# Reshaping a minibinder against an anti-anti-sigma factor from Klenkia

Here is the target, an anti-anti-sigma factor from Klenkia, or possibly one domain of it: MSAALSSAPLRIVVADPVDGVVRVTVTGEVDTVSAGQLRAALTGVAADPAVRGLVVDLTGVPFVAVAGLHPLLEASAAAEAGRRTMRVLAGPAGGVQGLLERAGVLV

And here is the starting design, a minibinder of 76 residues: SSKYLKKISKAVKEEIEEDGSEVILYNKKNKELLSVYVNATIEEYEELGEEHKNIGKIIFKSKKGKEELAELDFLN

Predicted structure:
């Protein structure tokens, strides 16, 4: 049997809003095939007029192919146009853990 | 519109394309849009900037996060 595997399955969880802020948690790899799932989830959140903020949690995503940047950038532009907040949490270097390490909180 | 990749060595370009890079995307006013770990070719980053005209530049950082490896600027 071939040992070659393409990517980990993408999983997206859209949490219920808390104070108008929706957390979208993504795990697995975002690639050309799975980028559509990400776009659909972000578009769905953006379509809800009660949503005033979005947190896209990519800390469970080892990397993002360029195909996944398109929906993130589209969502960012839509949030700016609608005067909503948007944050992207990514990887150890770019996420909360990386921020805490740079601030000297984590050893 | 035009684009400009700051001078980089062939080895750095290969590192970005083969090993991936933390990339920080800034708008034309130098405000951070997003920061993620990405594995893509330089051509794909260039195409991204062609499609999303609000991108002003892309900074490529080492995996350790301490050093800028390269910068791709989107002029005009």
């Amino acid at each position: 049997m071939s040992a070659a595997l393409s990517s980990a399955p993408l999983r997206i969880v859209v949490a219920d809003p808390v104070d108008g802020v929706v957390r979208v948690t993504v795990t697995g790899e975002v690639d050309t095939v799975s980028a559509g799932q990400l776009r659909a989830a972000l578009t769905g959140v953006a379509a809800d007029p009660a949503v005033r903020g979005l947190v896209v949690d990519l800390t469970g995503v080892p990397f993002v192919a360029v195909a996944g940047l398109h929906p993130l950038l589209e969502a960012s532009a839509a949030a700016e146009a609608g005067r909503r907040t948007m944050r992207v949490l990514a990887g150890p270097a770019g996420g909360v853990q990386g921020l805490l390490e740079r601030a000297g909180v984590l050893v | 519109s035009s684009k400009y990749l700051k001078k980089i060595s062939k080895a750095v370009k290969e590192e970005i394309e083969e090993d991936g890079s933390e990339v920080i995307l800034y708008n034309k006013k130098n405000k951070e849009l997003l920061s993620v770990y990405v594995n893509a070719t330089i051509e794909e980053y260039e195409e991204l900037g062609e499609e999303h005209k609000n991108i002003g530049k892309i900074i490529f950082k080492s995996k350790k996060g301490k050093e800028e490896l390269a910068e791709l600027d989107f002029l005009n």

Let's look at the site. The target offers a helical stretch that includes Val66, Leu69, His70, Leu72, Leu73 and Glu74, with Phe63 and Val64 on a loop just before it. The binder meets this largely hydrophobic surface with its first two strands, its second helix and the loops on either side of that helix.

Every structure and every change in binding we discuss is computed, not measured. Each variant is made from the best design so far, which we call the parent, and is compared with it.

## E44W

We begin on the binder's second helix, where Glu44 rests against the target's Val66, and put in tryptophan. Predicted affinity falls sharply, and the variant has no reliable docked position. A large ring might seem a natural partner for valine, but there may simply be no room for it.

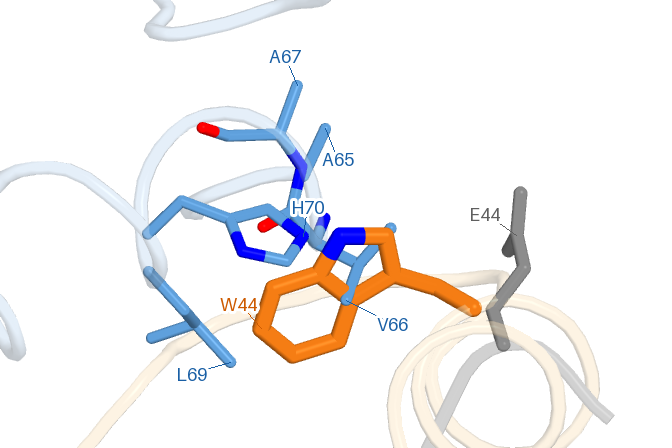
E44W near the target's Val66, Leu69 and His70, with the old side chain in gray, the new one in orange and target residues in blue. Here and below, any dashes link polar atoms that lie close in one sampled model; the text follows the consensus of the predictions, so the two can differ.

## L48F

One turn along, the binder's Leu48 lies against the target's Leu69, His70 and Leu73. With phenylalanine there, the variant ranks far worse and cannot be placed with confidence. Both side chains are hydrophobic, so shape is the likely problem: a rigid ring may not fit where leucine does.

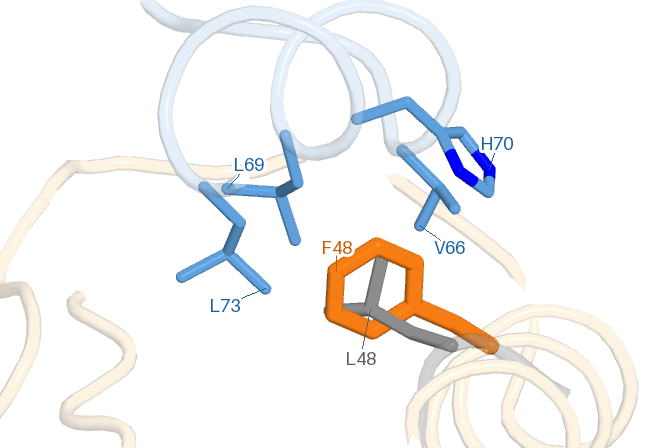
L48F with the target's Val66, Leu69, His70 and Leu73.

## V38A

On the binder's second strand, Val38 touches the target's Leu69. What happens if we trim it to alanine? Predicted affinity rises, and this variant becomes the parent.

Ala38 only grazes the target's Phe63 and Val64, but its neighbor Tyr37 now reaches the target's Gly91 and Pro92. The smaller side chain probably lets the strand settle more comfortably, which may be worth more than the contact it gives up.

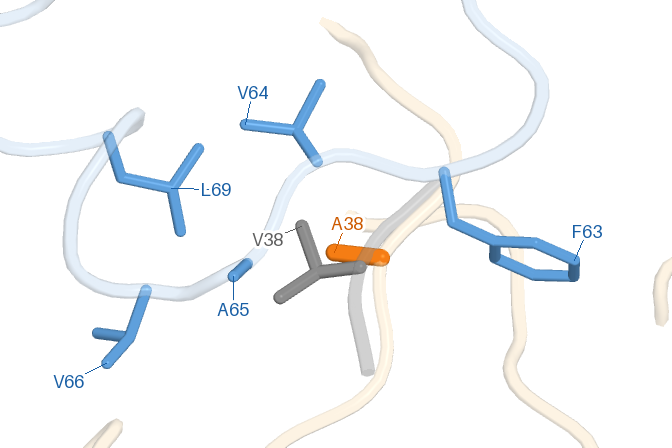
V38A with the target's Phe63, Val64 and Leu69.

## E22R

The binder's Glu22, on the first strand, has no lasting contact with the target. Reversing its charge with arginine sends predicted affinity steeply down, leaving no dependable model of the complex. The contacts don't explain this.

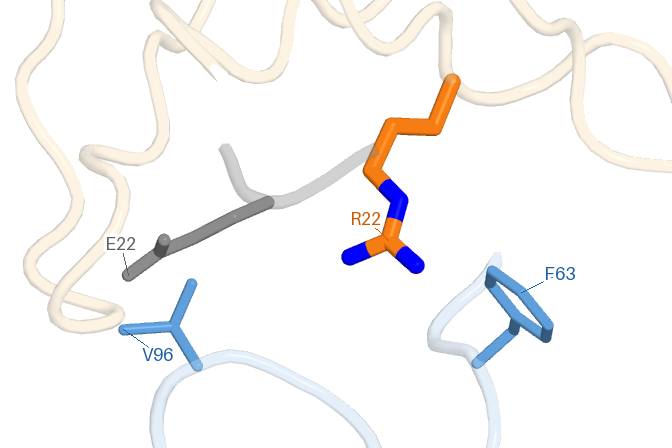
E22R with the target's Phe63 and Val96.

## L25K, L34M, Y37F and I55L

Here several mutations arrive together. The binder's Leu25 and Ile55 both touch the target's Leu73, and Leu34 sits against its Leu72, Leu73 and Val88. Tyr37 lies on the target's Phe63, Gly91 and Pro92 and makes a backbone hydrogen bond to Val64.

The combination ranks far worse, with no convincing pose. Placing a charged lysine by a hydrophobic patch is one plausible cause, but we cannot separate it from the other changes.

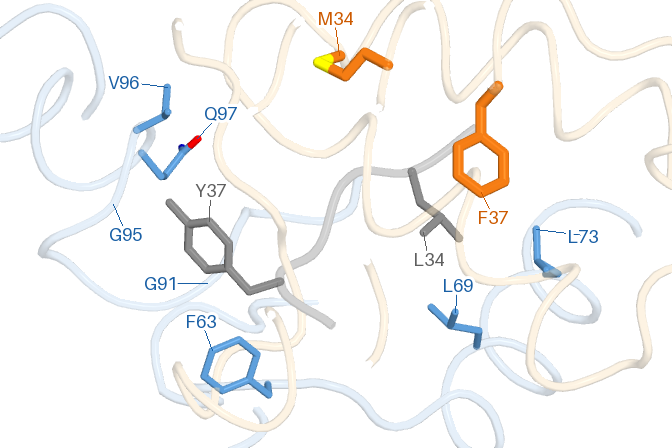
Y37F and L34M with the target's Phe63, Leu69, Leu73 and Gly91.

## S21A, G49A, H52Y and I55L

In this set, the binder's Ser21 only brushes the target's Phe63, and Gly49 makes no steady contact. His52 hydrogen-bonds to the target's His70 and leans on both His70 and Leu73, while Ile55 also touches Leu73.

Predicted affinity drops a long way, and the docking becomes uncertain. Tyrosine may be unable to reproduce the histidine's hydrogen bond, though any of these mutations could contribute.

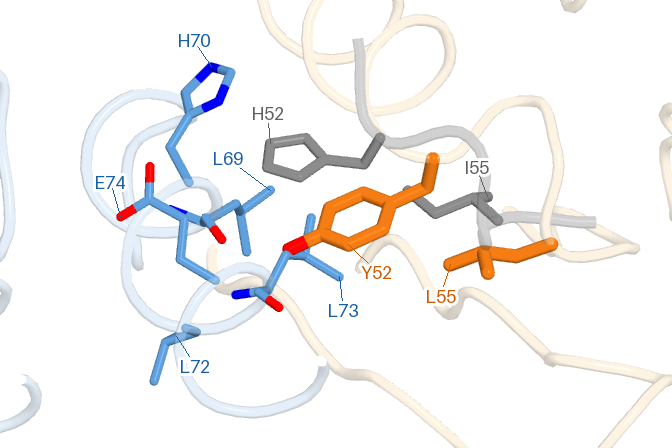
H52Y and I55L with the target's His70, Leu73 and Glu74.

## V36I

Back on the binder's second strand, Val36 touches the target's Val64. Isoleucine adds just one carbon. The variant ranks far below the parent and has no trustworthy pose, which suggests very little spare space here.

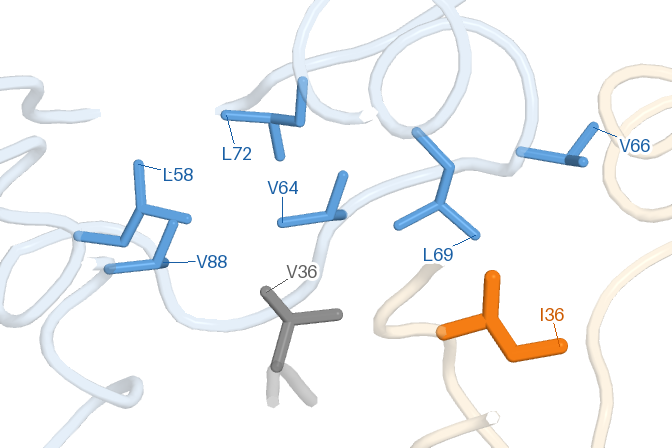
V36I with the target's Val64, Leu69, Leu72 and Val88.

## L34I

The binder's Leu34 nestles among the target's Leu72, Leu73 and Val88. Isoleucine keeps the same atoms but branches closer to the backbone. The result is a large fall in predicted affinity, with no clear binding position. Presumably this patch needs leucine's particular shape, and hydrophobicity alone is not enough.

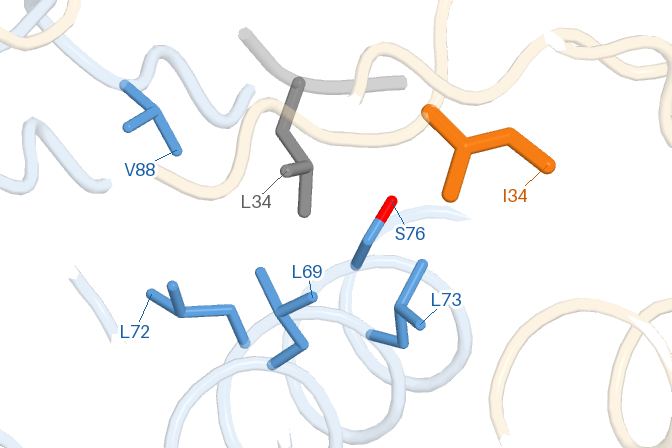
L34I with the target's Leu72, Leu73 and Val88.

## G49A, K53P, N54E and L75N

None of these binder residues holds a steady contact with the target. Gly49 is in the second helix, Lys53 and Asn54 are in the loop after it, and Leu75 is near the end of the chain. This variant ranks better, and we carry all of its mutations forward.

Of the new residues, only Glu54 reaches the target, brushing Leu73. Elsewhere, the binder's Val36 gains the target's Leu69 and Leu48 gains Val66, while Tyr37 loses Pro92. Alanine favors a helix and proline stiffens a loop, so the gain may come from steadier support for the interface. We can't credit any single mutation.

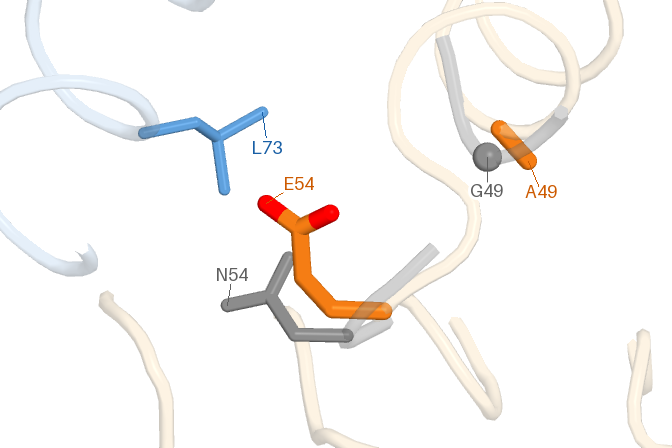
N54E and G49A with the target's Leu73.

## K63P

The binder's Lys63 sits in a loop and touches the target's Phe63; the shared number is a coincidence. With proline, predicted affinity is essentially unchanged, so we keep the parent.

Proline no longer holds that contact, and the binder's Val36 loses the target's Leu69, but its Asn39 gains a backbone hydrogen bond to Val64. These changes may roughly cancel.

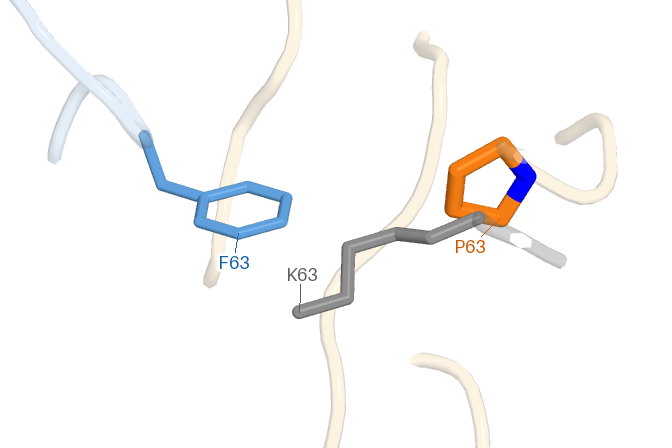
The binder's K63P with the target's Phe63.

## V36Y

We return to the binder's Val36, now touching the target's Val64 and Leu69, and try tyrosine. Predicted affinity falls heavily, and no pose is reliable. Together with the isoleucine result, this points to a space that holds valine and little more.

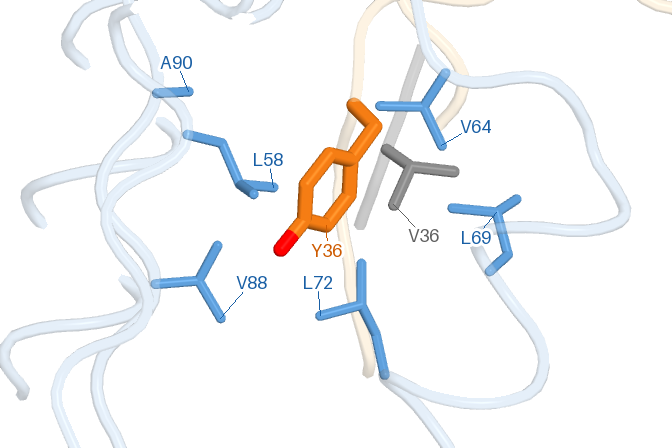
V36Y with the target's Val64, Leu69, Leu72 and Val88.

## I55Y

The binder's Ile55 reaches from its loop to the target's Leu73. A tyrosine in its place ranks far worse, without a credible docked structure. Several binder side chains gather around Leu73, and a big ring with a polar tip may disrupt their arrangement.

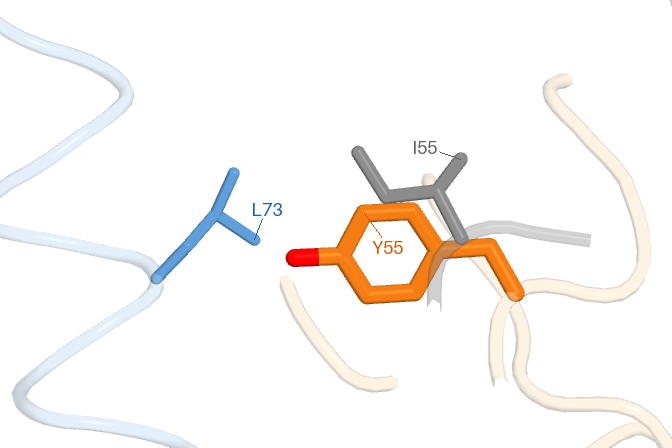
I55Y with the target's Leu73.

## N39R

Just past the second strand, the binder's Asn39 lies against the target's Phe63. Swapping in arginine leaves the ranking about level, and the parent stays.

Arg39 keeps Phe63 and adds a backbone hydrogen bond to the target's Val64. The binder's Glu22 also forms a salt bridge with the target's Arg102, while Val36 loses Leu69. New polar contacts need not bring a net gain, perhaps because they replace interactions with water.

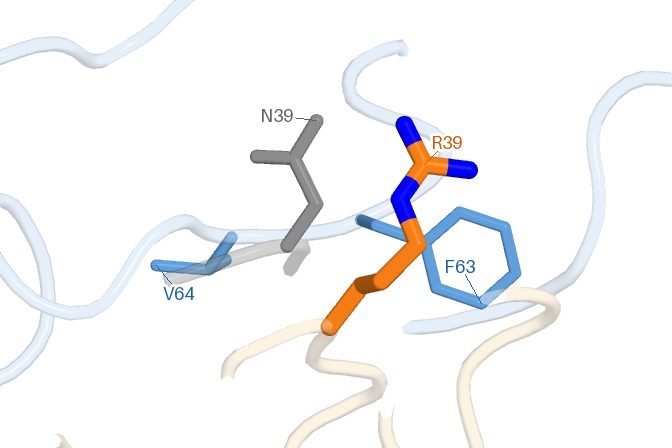
N39R with the target's Phe63 and Val64.

## K10R, A38V, H52V and F60Y

The binder's Lys10, in the first helix, and Phe60, in the third strand, have no stable target contacts. Ala38 grazes the target's Phe63 and Val64, and His52 touches Leu73 and hydrogen-bonds to His70.

With all of them changed, predicted affinity plunges and the binder's placement is uncertain. The set undoes the helpful V38A and removes the histidine's hydrogen bond. Either could matter, but neither is isolated here.

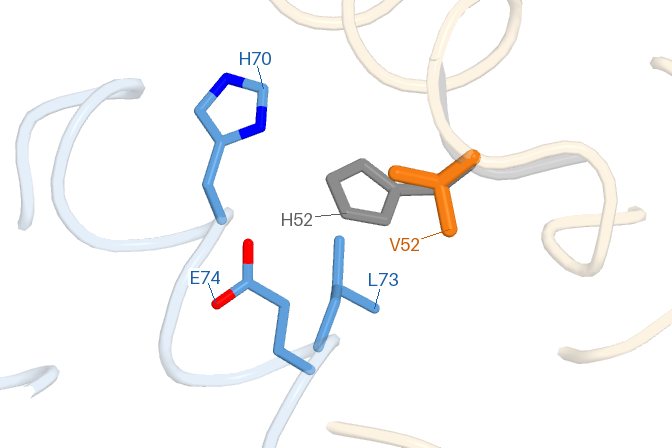
H52V with the target's His70, Leu73 and Glu74.

## D19I

On the binder's first helix, Asp19 makes only glancing contact with the target's Phe63. Isoleucine ranks about the same and is not kept. Its contact is just as faint, although the binder's Tyr37 regains the target's Pro92. The position is probably too peripheral for a hydrophobic side chain to pay off.

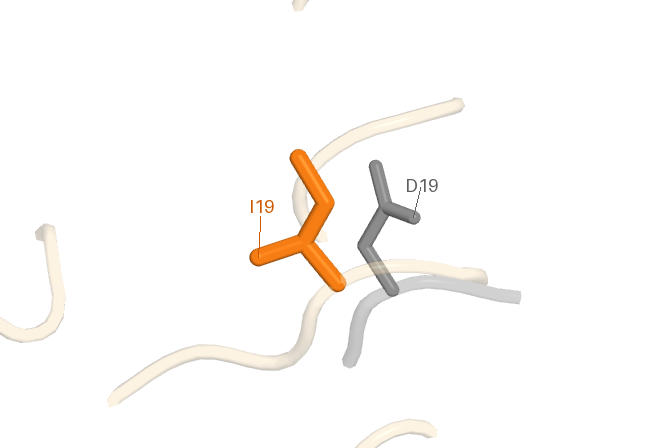
D19I, with no target residue close enough to be drawn.

## L33Y

The binder's Leu33, on the second strand, is another partner of the target's Leu73. Replace it with tyrosine, and the variant ranks far worse.

This time we do have a pose to inspect. Tyr33 keeps Leu73 and reaches the target's Ser76, while the binder's Lys63 loses the target's Phe63. The larger ring may nudge the binder out of its best fit, though the contacts hardly explain so large a drop.

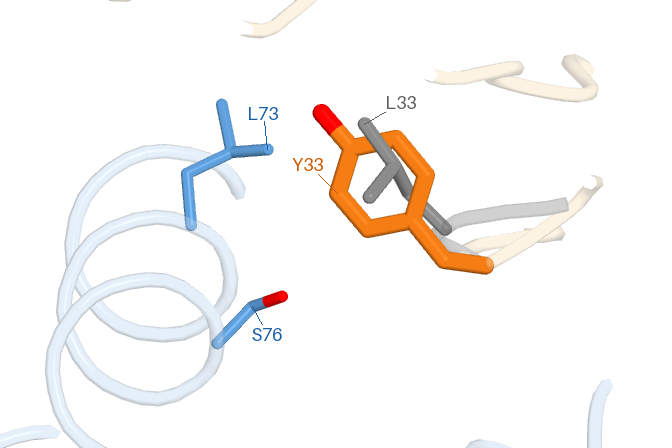
L33Y with the target's Leu73 and Ser76.

## L33M, A38S, E44W and E54D

Here the binder's Leu33 touches the target's Leu73 and Glu44 touches Val66. Ala38 lightly contacts the target's Phe63 and Val64, and Glu54 skims Leu73. Predicted affinity falls steeply for the combination, and no pose can be trusted. E44W was very costly alone on the starting design, so it is a reasonable suspect, though the others are not cleared.

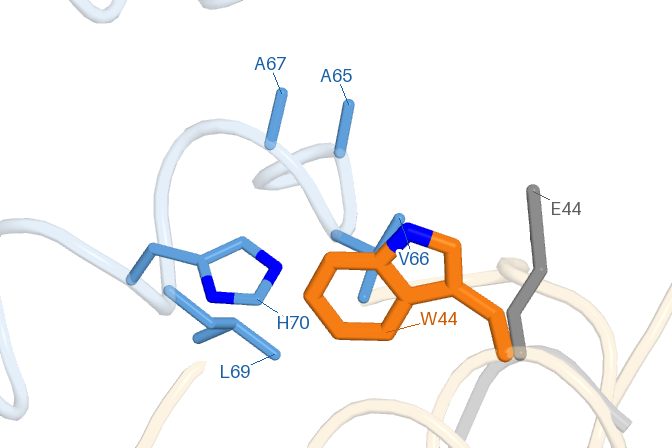
E44W with the target's Val66, Leu69 and His70.

## L33I

Now we change the binder's Leu33, against the target's Leu73, to isoleucine. Predicted affinity rises, and we have a new parent.

Ile33 touches the same Leu73, so the contacts don't reveal the cause. Isoleucine generally suits strands, and it may steady this one without tyrosine's bulk. Notice that the same swap next door, at position 34, was very costly.

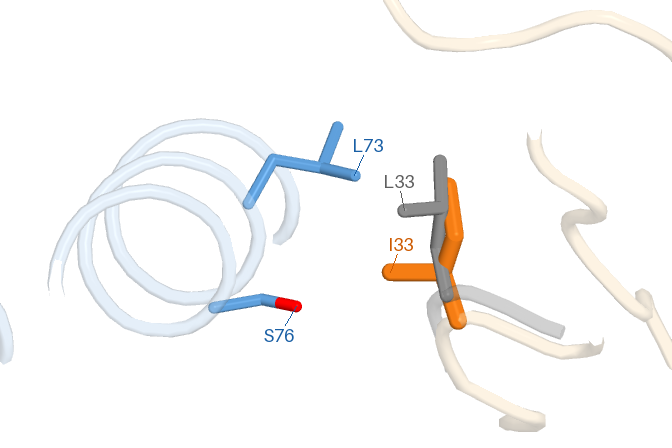
L33I with the target's Leu73 and Ser76.

## E22R

We try arginine at the binder's Glu22 on the current parent, where the glutamate still has no lasting target contact. The ranking hardly moves, and the parent is retained.

Arg22 finds no steady partner either, and the binder's Val36 loses the target's Val64. The same mutation caused a large drop earlier, so its effect seems to depend on the surrounding design. Perhaps this parent is more tolerant.

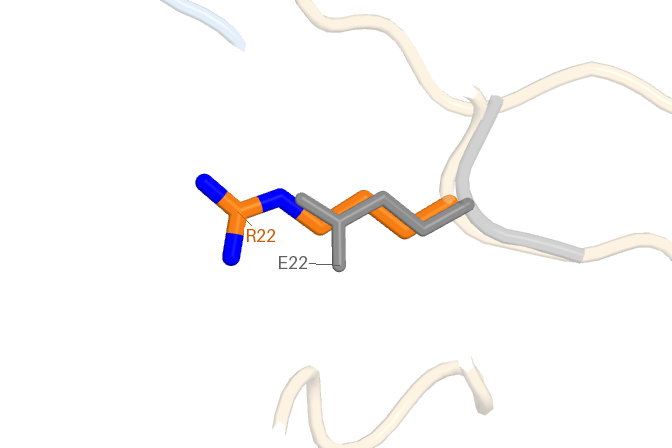
E22R, with no target residue near enough to be shown.

## What this target wants from a binder

The best design carries L33I, V38A, G49A, K53P, N54E and L75N. It ranks far better than the start, and its interface is predicted with confidence.

Here is its sequence: SSKYLKKISKAVKEEIEEDGSEVILYNKKNKEILSVYANATIEEYEELAEEHPEIGKIIFKSKKGKEELAELDFNN

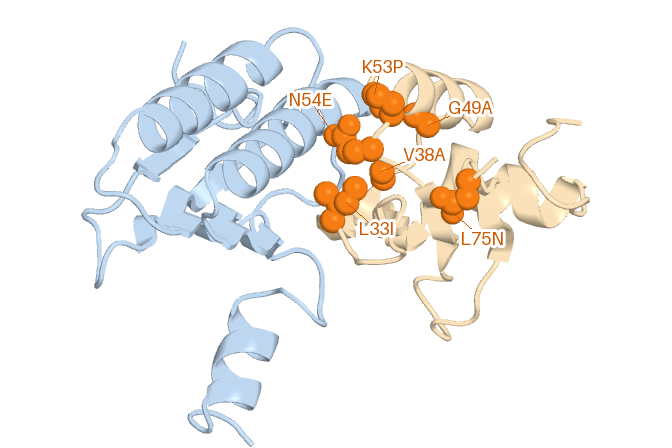
The whole final complex, with the target in pale blue, the binder in pale orange and side chains that differ from the start as orange spheres.

The predictions favor a close-fitting aliphatic surface against the target's helix. The binder's Leu25, Ile33, Leu34, Leu48 and Ile55 surround the target's Leu73. Leu34 extends to the target's Leu72 and Val88, and Leu48 to Val66, Leu69 and His70. Shape counts: isoleucine is preferred at binder position 33, leucine at 34 and 48, and valine at 36, against the target's Val64 and Leu69. At position 38, alanine does better than valine.

The binder's Tyr37 covers the target's Phe63, Gly91 and Pro92, with a backbone hydrogen bond to Val64, and its His52 hydrogen-bonds to the target's His70. Both look worth keeping, although neither was changed alone. The helix and loop mutations that helped as a group seem worth keeping together.

Above all, the predictions argue against extra bulk. Aromatic replacements at binder positions 33, 36, 44, 48 and 55 each rank far worse, and the changes tried at 19, 22, 39 and 63 bring no gain. What this target appears to reward is compact side chains that fit precisely, on a backbone that holds them in place.